# Designing a nanobody against a DUF3237 protein

The target is a DUF3237 domain-containing protein from Eubacteriales.

Target sequence: MEMKKYPLPAPKFEKLFRAEVLLGDVYPLGNIGGGYQEIVAVTGGSFEGSIHGEIMSFGGDWGLLYDDTVNNLDTKYLLKTDDGAYISVHCRGRLIMSLEDMQKSDEGLLAEEDYYFRQSISFTTGADPYRWMNEIVAVGISAITDDGNICLDVYKLI

Starting nanobody (both chains are numbered sequentially): QVQLQESGGGLVQAGGSLRLSCAVSGSISRILSTDWYRQAPGKQRELVASLSYYDTTNYADSVKGRFTITRDNAKNTVYLQMNSLKPEDTAVYYCHALVSTGSYFSGIEHYWGQGTQVTVSS

The two are predicted to dock like this:
Amino acid sequence: MEMKKYPLPAPKFEKLFRAEVLLGDVYPLGNIGGGYQEIVAVTGGSFEGSIHGEIMSFGGDWGLLYDDTVNNLDTKYLLKTDDGAYISVHCRGRLIMSLEDMQKSDEGLLAEEDYYFRQSISFTTGADPYRWMNEIVAVGISAITDDGNICLDVYKLI
Amino acid sequence: QVQLQESGGGLVQAGGSLRLSCAVSGSISRILSTDWYRQAPGKQRELVASLSYYDTTNYADSVKGRFTITRDNAKNTVYLQMNSLKPEDTAVYYCHALVSTGSYFSGIEHYWGQGTQVTVSS
């Protein structure tokens, strides 16, 4: 059976903001039978771009690592815009790095080219200036900073 | 701050068996893997067996089917069971720990034990 030929546009993205998400305590749940889980607290941060403001000291990541290479991030945190609106963020991410590669690496922070860190992002808000955010599909291009925090560029799919 | 102490090395005849032990202490909750390496005179240190925090094992081709890495969590000890030993297995065996220093396992440190001699006579 042949696929129907439908002209679909190539994907395009518009950058919304750059964020730094500050991380806090790590709460290891350990090996839960289907992987290793730990919870990483969100303690603050900021975002700047088409929308801008601060990240509240609230939220965290319920990460699940399996097969020694795949960390499934399930992160929720809260934005507060400079004009006082609250926007809930839910990220489902993939952080892929190889234990074998880490065993061969020099000590220290892994270089960004040594891992794959991408997030799908959903927003929720009732604030009128930002309700358009409920209606988009967004992604994040992410890195772990020297301080052990998360830096990401957030894009909406147009 | 992980400390590793090997034991169980010694002299054994070809075809025999030995079990190496690596007692692990310190900040063990951040250990990504505990591994065995070996180094024969004049050769580079090589990975022999690896045991991840997720209990995944990996072995060098030269020891597959003969060596088994296991863990006793109650004793914080990792073992290398070495069966069907050959003269080419003669080496200093080192316990190694790969330790996470960053969020999401992004940073790493390597810790090494002092080594234990294994000598396999023909």
């Amino acid at each position: 059976m042949e696929m129907k030929k439908y002209p679909l546009p190539a994907p395009k993205f518009e950058k919304l903001f750059r964020a730094e998400v500050l991380l806090g305590d790590v709460y290891p749940l350990g090996n839960i039978g289907g992987g290793y889980q730990e919870i990483v607290a969100v303690t603050g941060g900021s975002f700047e771009g088409s929308i801008h403001g601060e990240i509240m000291s609230f939220g965290g990541d319920w990460g699940l690592l399996y097969d020694d290479t795949v960390n499934n991030l399930d992160t929720k945190y809260l934005l507060k815009t400079d004009d006082g609106a609250y926007i809930s963020v839910h990220c489902r991410g993939r952080l892929i790095m190889s234990l074998e590669d880490m065993q061969k690496s020099d000590e220290g922070l892994l270089a960004e080219e040594d891992y794959y860190f991408r997030q799908s992002i959903s927003f929720t808000t009732g604030a009128d200036p930002y309700r358009w955010m409920n209606e988009i599909v967004a992604v994040g291009i992410s890195a772990i900073t020297d301080d052990g925090n998360i830096c990401l560029d957030v894009y909406k799919l147009i | 701050q992980v400390q590793l102490q090997e034991s169980g090395g010694g002299l054994v005849q070809a075809g025999g068996s030995l079990r190496l032990s690596c007692a692990v202490s310190g900040s063990i909750s951040r250990i990504l893997s505990t591994d065995w390496y070996r180094q024969a005179p004049g050769k580079q240190r090589e990975l022999v067996a690896s045991l991840s925090y997720y209990d995944t094992t990996n072995y060098a081709d030269s020891v597959k089917g003969r060596f088994t890495i296991t863990r006793d969590n109650a004793k914080n000890t990792v073992y290398l069971q070495m069966n069907s030993l050959k003269p080419e297995d003669t080496a200093v065996y080192y316990c190694h720990a790969l330790v996470s220093t960053g969020s999401y396992f992004s940073g790493i440190e390597h810790y090494w034990g002092q080594g234990t001699q294994v000598t396999v006579s023909s």

All structures and binding effects described here come from computation, not from experiment.

## Step 1: Position 54

With phenylalanine in place of Tyr54 in CDR2, the binder outperforms the start in silico and becomes the running best. The ring keeps the target's Gly35, Tyr66 and Asp67 and adds Tyr36, Leu65 and Asp68. Shedding the hydroxyl probably lets it settle further into this partly hydrophobic patch.

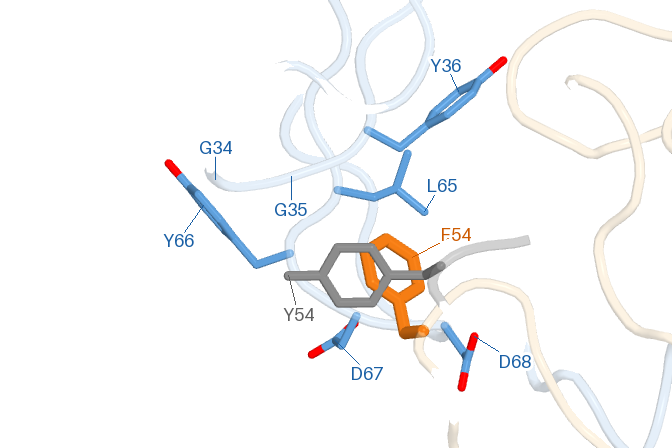
Phenylalanine in place of Tyr54 near target Tyr36 and Leu65 to Asp68, with the old side chain gray, the new orange and the target blue. Throughout, dashed lines are the polar contacts of just the one model drawn; some don't hold up in repeat predictions, and the text doesn't count them.

## Step 2: Positions 33, 54, 106 and 109

Leucine in place of Ser33, lysine in place of Phe54, histidine in place of Ser106 and arginine in place of Glu109 make predicted binding far worse. No reliable complex emerges. Losing the Phe54 ring or Ser33's hydrogen bond to target Gln103 could contribute, but the substitutions cannot be separated.

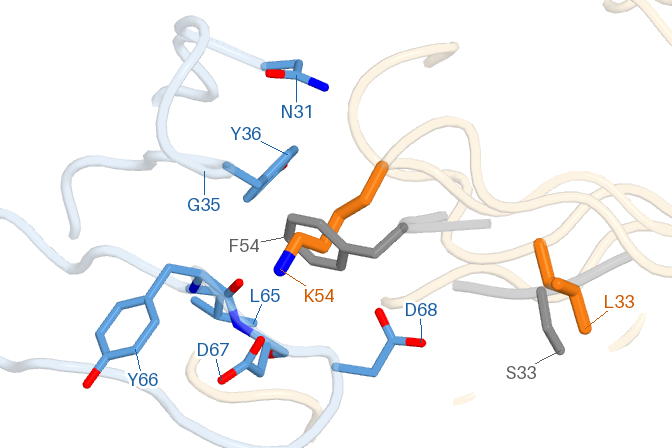
Lysine in place of Phe54 and leucine in place of Ser33, with target Tyr36, Leu65 and Tyr66.

## Step 3: Position 32

Glycine in place of Leu32 in CDR1 underperforms badly in silico, leaving no trustworthy pose. The leucine rests on Met102 of a target helix. Glycine removes that hydrophobic contact and may also loosen the loop.

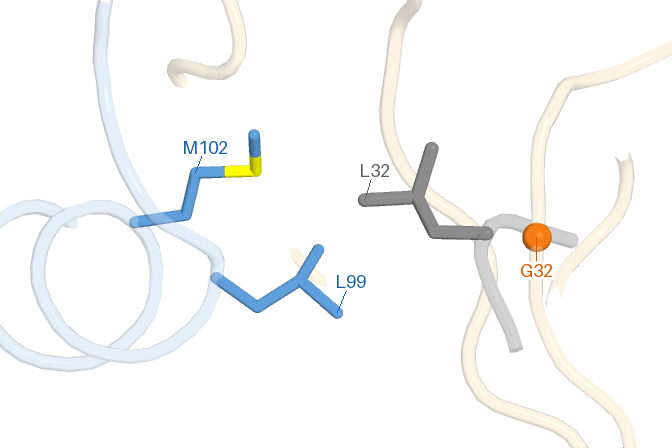
Glycine in place of Leu32, beside target Leu99 and Met102.

## Step 4: Position 107

Methionine in place of Gly107 in CDR3 leaves predicted binding about level and is not kept. It packs against target Gly108 and Leu109, which glycine only grazes, but the binder's Ile108 and Glu109 lose packing, perhaps cancelling the gain.

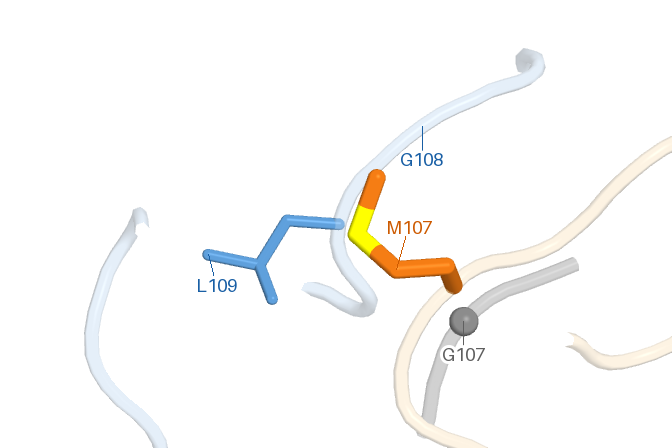
Methionine in place of Gly107, beside target Gly108 and Leu109.

## Step 5: Positions 33, 54, 109 and 110

This step puts valine in place of Ser33, isoleucine in place of Phe54, tyrosine in place of Glu109 and lysine in place of His110, and is predicted to bind far worse. Binder residues 33, 35 and 50 stop hydrogen bonding to target Gln103. Ile54 covers less than the ring, and Tyr109 finds no stable partner. Any of these losses may matter.

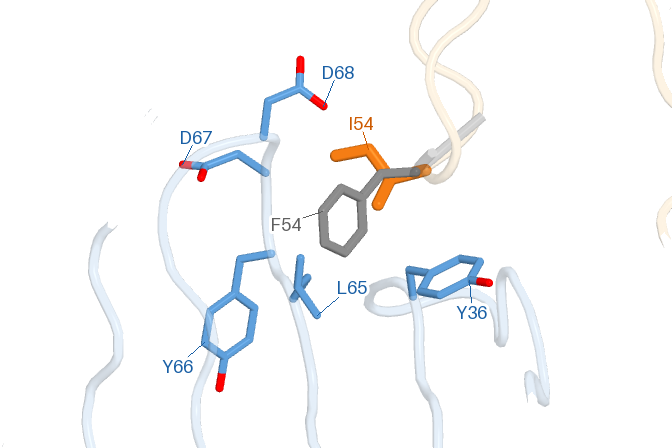
Isoleucine in place of Phe54 near target Tyr36 and Asp68, with the old binder laid onto the new pose.

## Step 6: Position 104

Asparagine in place of Tyr104 in CDR3 makes little difference in silico, so tyrosine stays. The ring fills a largely hydrophobic pocket that includes target Leu23, Val40, Leu73, Leu95 and Ile150. Asparagine retains only Leu73 there but hydrogen bonds to target Asn71, which may compensate.

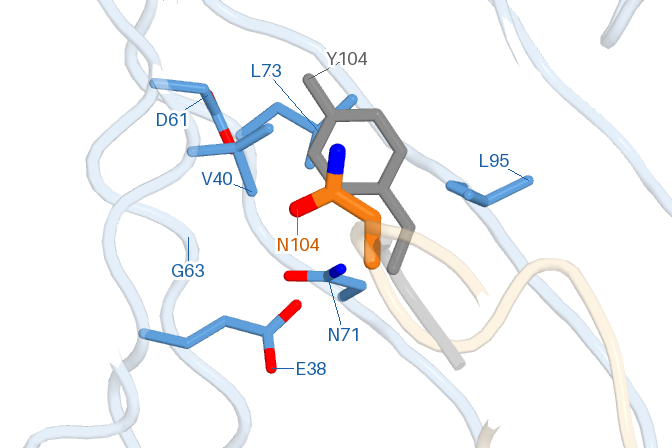
Asparagine in place of Tyr104, with target Glu38, Asn71 and Leu73.

## Step 7: Position 32

With threonine in place of Leu32, the design is predicted to bind worse. The shorter, more polar side chain loses target Met102 and only brushes Leu99, while the binder's Ser33 and Asp35 release target Gln103. As with glycine, the result suggests that the helix needs hydrophobic reach here.

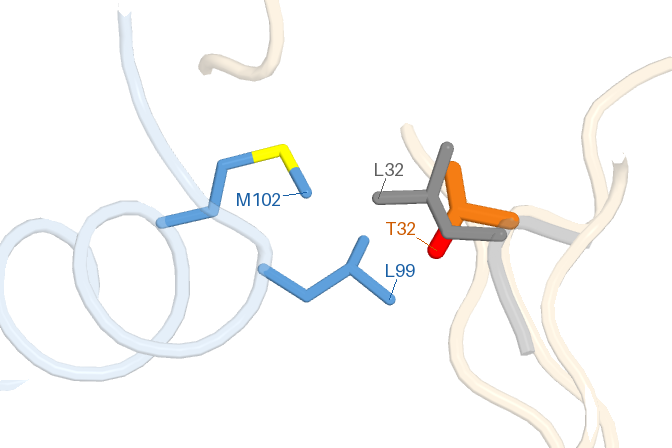
Threonine in place of Leu32, beside target Leu99 and Met102.

## Step 8: Positions 54, 98, 104 and 105

Methionine in place of Phe54, tyrosine in place of Leu98, phenylalanine in place of Tyr104 and leucine in place of Phe105 underperform severely in silico. Together they alter the packing on the target's Tyr66 loop, helix and pocket. Without a credible pose, the cause cannot be located.

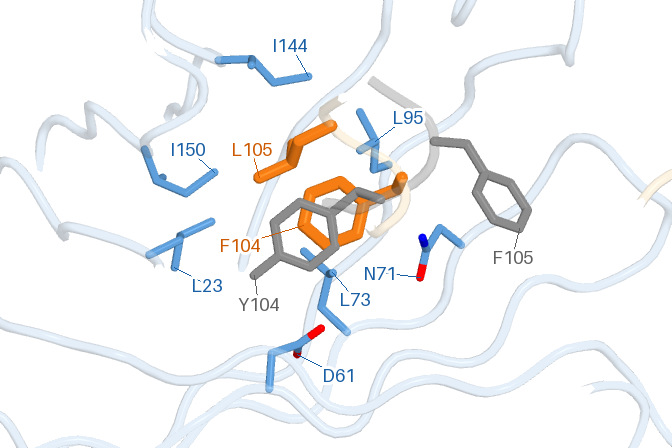
Phenylalanine in place of Tyr104 and leucine in place of Phe105, with target Leu23, Leu73 and Leu95.

## Step 9: Position 104

Methionine in place of Tyr104 performs on a par with the running best in silico and is set aside. Its flexible chain still reaches target Leu23, Asp61, Leu73 and Ile150. Like asparagine, it suggests that the pocket does not require a ring.

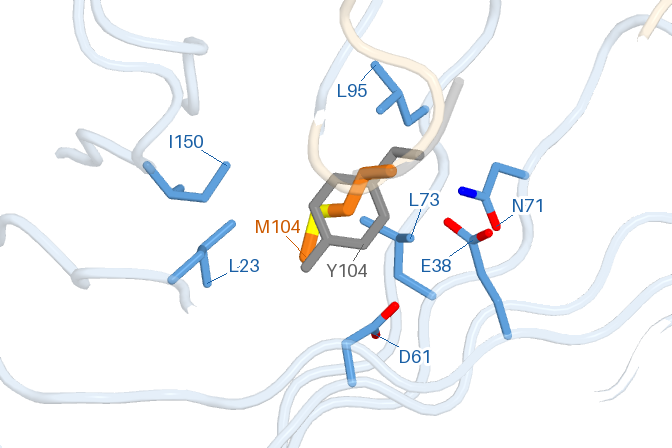
Methionine in place of Tyr104, among target Leu23, Leu73 and Ile150.

## Step 10: Position 105

Predicted binding barely moves with leucine in place of Phe105 in CDR3, and phenylalanine stays. Leucine gives up target Tyr36 but holds Leu65, so a smaller hydrophobic group seems sufficient.

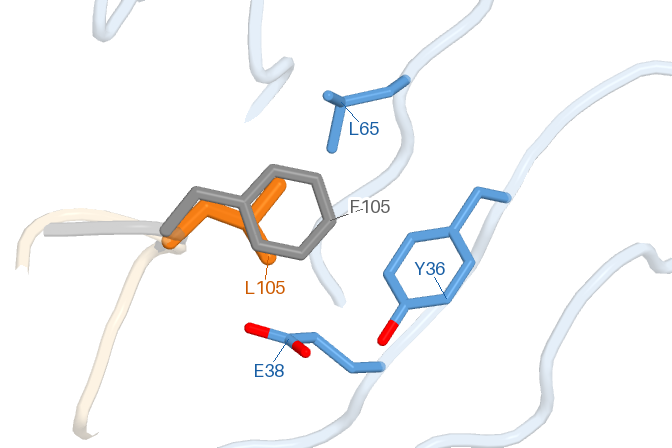
Leucine in place of Phe105, near target Tyr36 and Leu65.

## Step 11: Position 52

Threonine in place of Ser52 in CDR2 is predicted to bind better and joins the running best. It preserves the hydrogen bond to target Asp68 and adds packing there, plausibly through its extra methyl. Elsewhere, the binder's Tyr104 bonds to target Asp61 and Phe105 reaches Met102, while Leu32 leaves Met102 and Ser33 leaves Leu99 and Gln103. The benefit may therefore not be purely local.

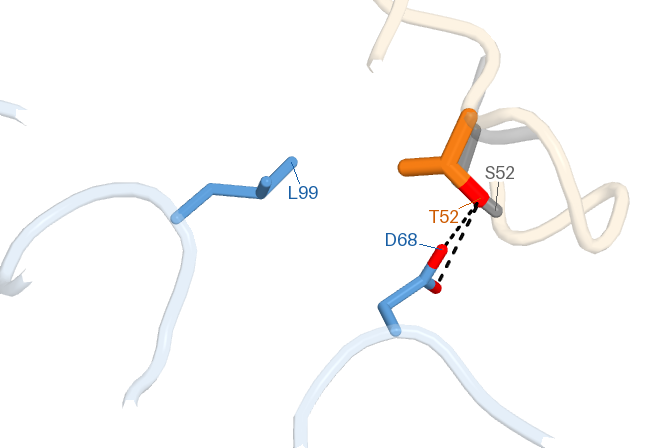
Threonine in place of Ser52, beside target Asp68 and Leu99.

## Step 12: Positions 29, 54, 104 and 105

Leucine in place of Ser29, glycine in place of Phe54, valine in place of Tyr104 and isoleucine in place of Phe105 give far worse predicted binding. The nanobody shifts, with Gly54 off the target's Leu65 to Asp68 stretch and Val104 out of the pocket. Leu29's new packing on target Pro28 apparently cannot offset so much lost aromatic surface.

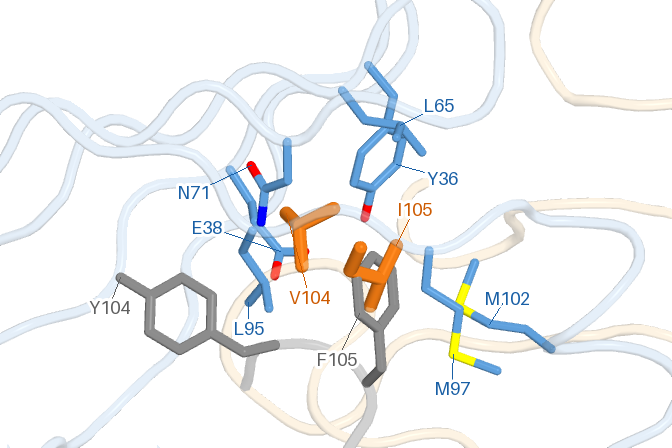
Valine in place of Tyr104 and isoleucine in place of Phe105, with target Tyr36, Glu38 and Met97.

## Step 13: Positions 30, 54, 104 and 106

Combining serine in place of Arg30, tryptophan in place of Phe54, lysine in place of Tyr104 and glycine in place of Ser106, the design underperforms heavily in silico. No dependable pose remains to explain why. Serine cannot replace Arg30's salt bridge to target Glu38, and burying lysine among hydrophobic residues could be costly.

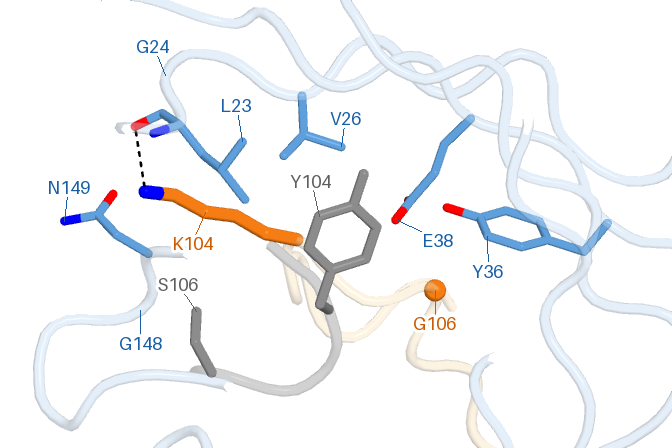
Lysine in place of Tyr104 and glycine in place of Ser106, with target Leu23, Glu38 and Gly148.

## Step 14: Position 107

Leucine in place of Gly107 underperforms the running best in silico. It touches target Gly108 and the CDR1 helix contacts return, but CDR3 loses its hydrogen bonds to target Asp61 and Asp106 and its Phe105 contact with Met102. As with methionine, bulk here seems to cost neighbouring contacts.

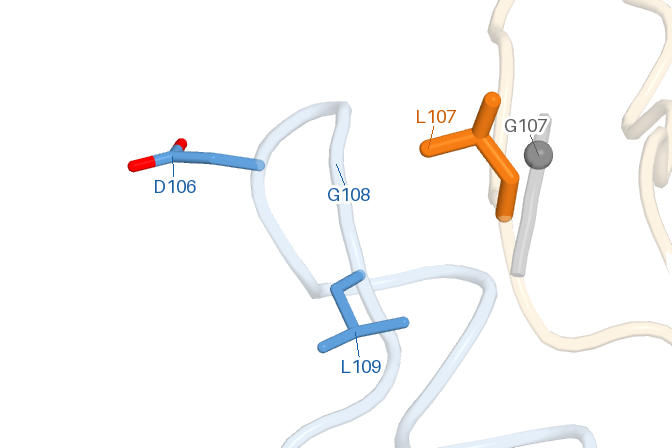
Leucine in place of Gly107, near target Asp106, Gly108 and Leu109.

## Step 15: Positions 30, 32, 56 and 105

Phenylalanine in place of Arg30, serine in place of Leu32, tyrosine in place of Thr56 and tyrosine in place of Phe105 are predicted to bind worse. The salt bridge to target Glu38 and Thr56's hydrogen bond to Asp68 disappear. Ser32 only skims the helix, and Tyr105 leaves target Leu95, Met97 and Met102. The penalty may be shared.

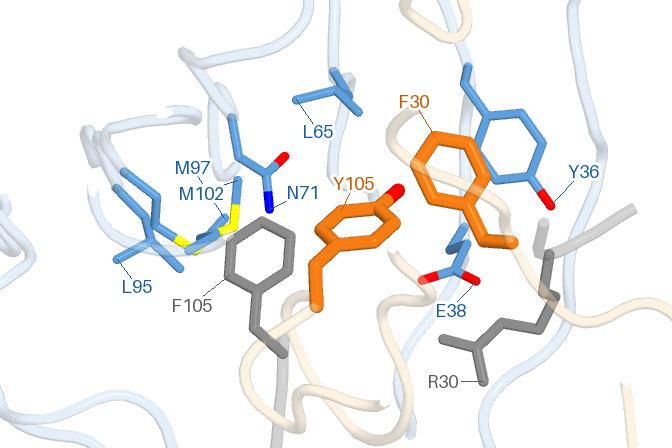
Tyrosine in place of Phe105 and phenylalanine in place of Arg30, with target Tyr36, Glu38 and Leu65.

## Step 16: Positions 53, 98, 100 and 108

With tryptophan in place of Tyr53, phenylalanine in place of Leu98, arginine in place of Ser100 and phenylalanine in place of Ile108, the design outperforms the running best in silico and replaces it. In CDR2, Trp53 trades a hydrogen bond to the target's Asn31 backbone for packing on Gly30 and Asn31, and keeps Tyr36.

In CDR3, Phe98 extends from target Gln103 to Met102 and Asp106, and Phe108 lies along the same helix. Arg100 forms a salt bridge with target Glu38, where serine had no steady partner. Broader packing and charge pairing are both plausible causes, though no substitution is tested alone.

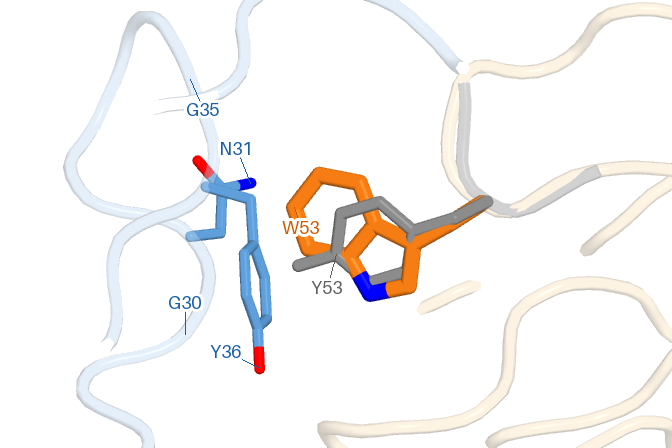
Tryptophan in place of Tyr53, beside target Gly30, Asn31 and Tyr36.

## Step 17: Positions 52, 54, 56 and 110

Proline in place of Thr52, isoleucine in place of Phe54, asparagine in place of Thr56 and asparagine in place of His110 make predicted binding far worse. Neither threonine's hydrogen bond to target Asp68 survives, and Ile54 loses target Leu65 and Tyr66. Asn110 keeps the bond to target Asp106, so the trouble probably lies in CDR2.

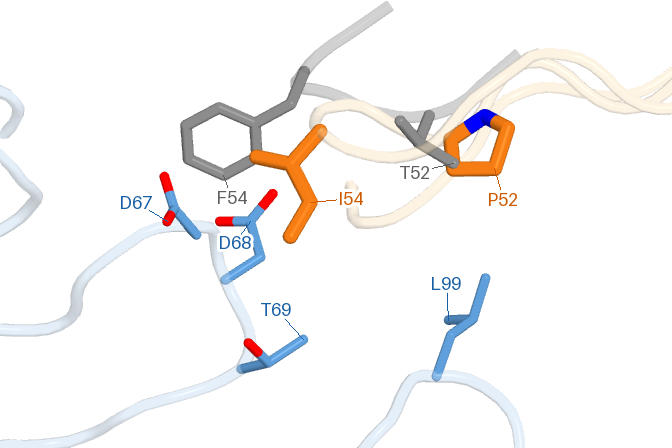
Isoleucine in place of Phe54 and proline in place of Thr52 near target Asp68 and Leu99, with the old binder laid onto the new pose.

## The final design and the target's preferences

The best design comes from step 16 and carries Thr52, Trp53, Phe54, Phe98, Arg100 and Phe108. It is predicted to bind far better than the start, with a confidently modelled interface.

Final sequence: QVQLQESGGGLVQAGGSLRLSCAVSGSISRILSTDWYRQAPGKQRELVASLTWFDTTNYADSVKGRFTITRDNAKNTVYLQMNSLKPEDTAVYYCHAFVRTGSYFSGFEHYWGQGTQVTVSS

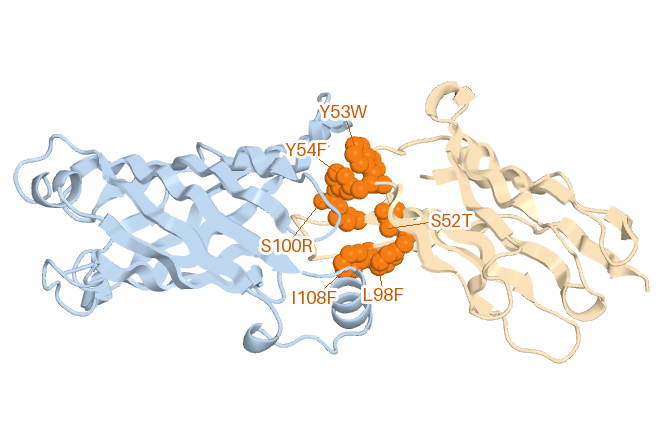
The final complex, with the target pale blue, the binder pale orange and side chains that differ from the start as orange spheres.

The predictions favor phenylalanine at binder position 54 against the target's Leu65 to Asp68 stretch, with threonines at 52 and 56 bonding to Asp68. On the helix around target Met102, they favor leucine at 32. As a group, they also favor phenylalanines at 98 and 108 on that helix, tryptophan at 53 by target Tyr36, and arginine at 100 joining Arg30 at target Glu38.

The binder's Tyr104 and Phe105 cover hydrophobic target surface, yet individually they tolerate some smaller replacements. The predictions argue against shrinking Leu32, and bulk at 107 brings no gain. Every combination that replaces Phe54 fares far worse in silico, although each includes other substitutions.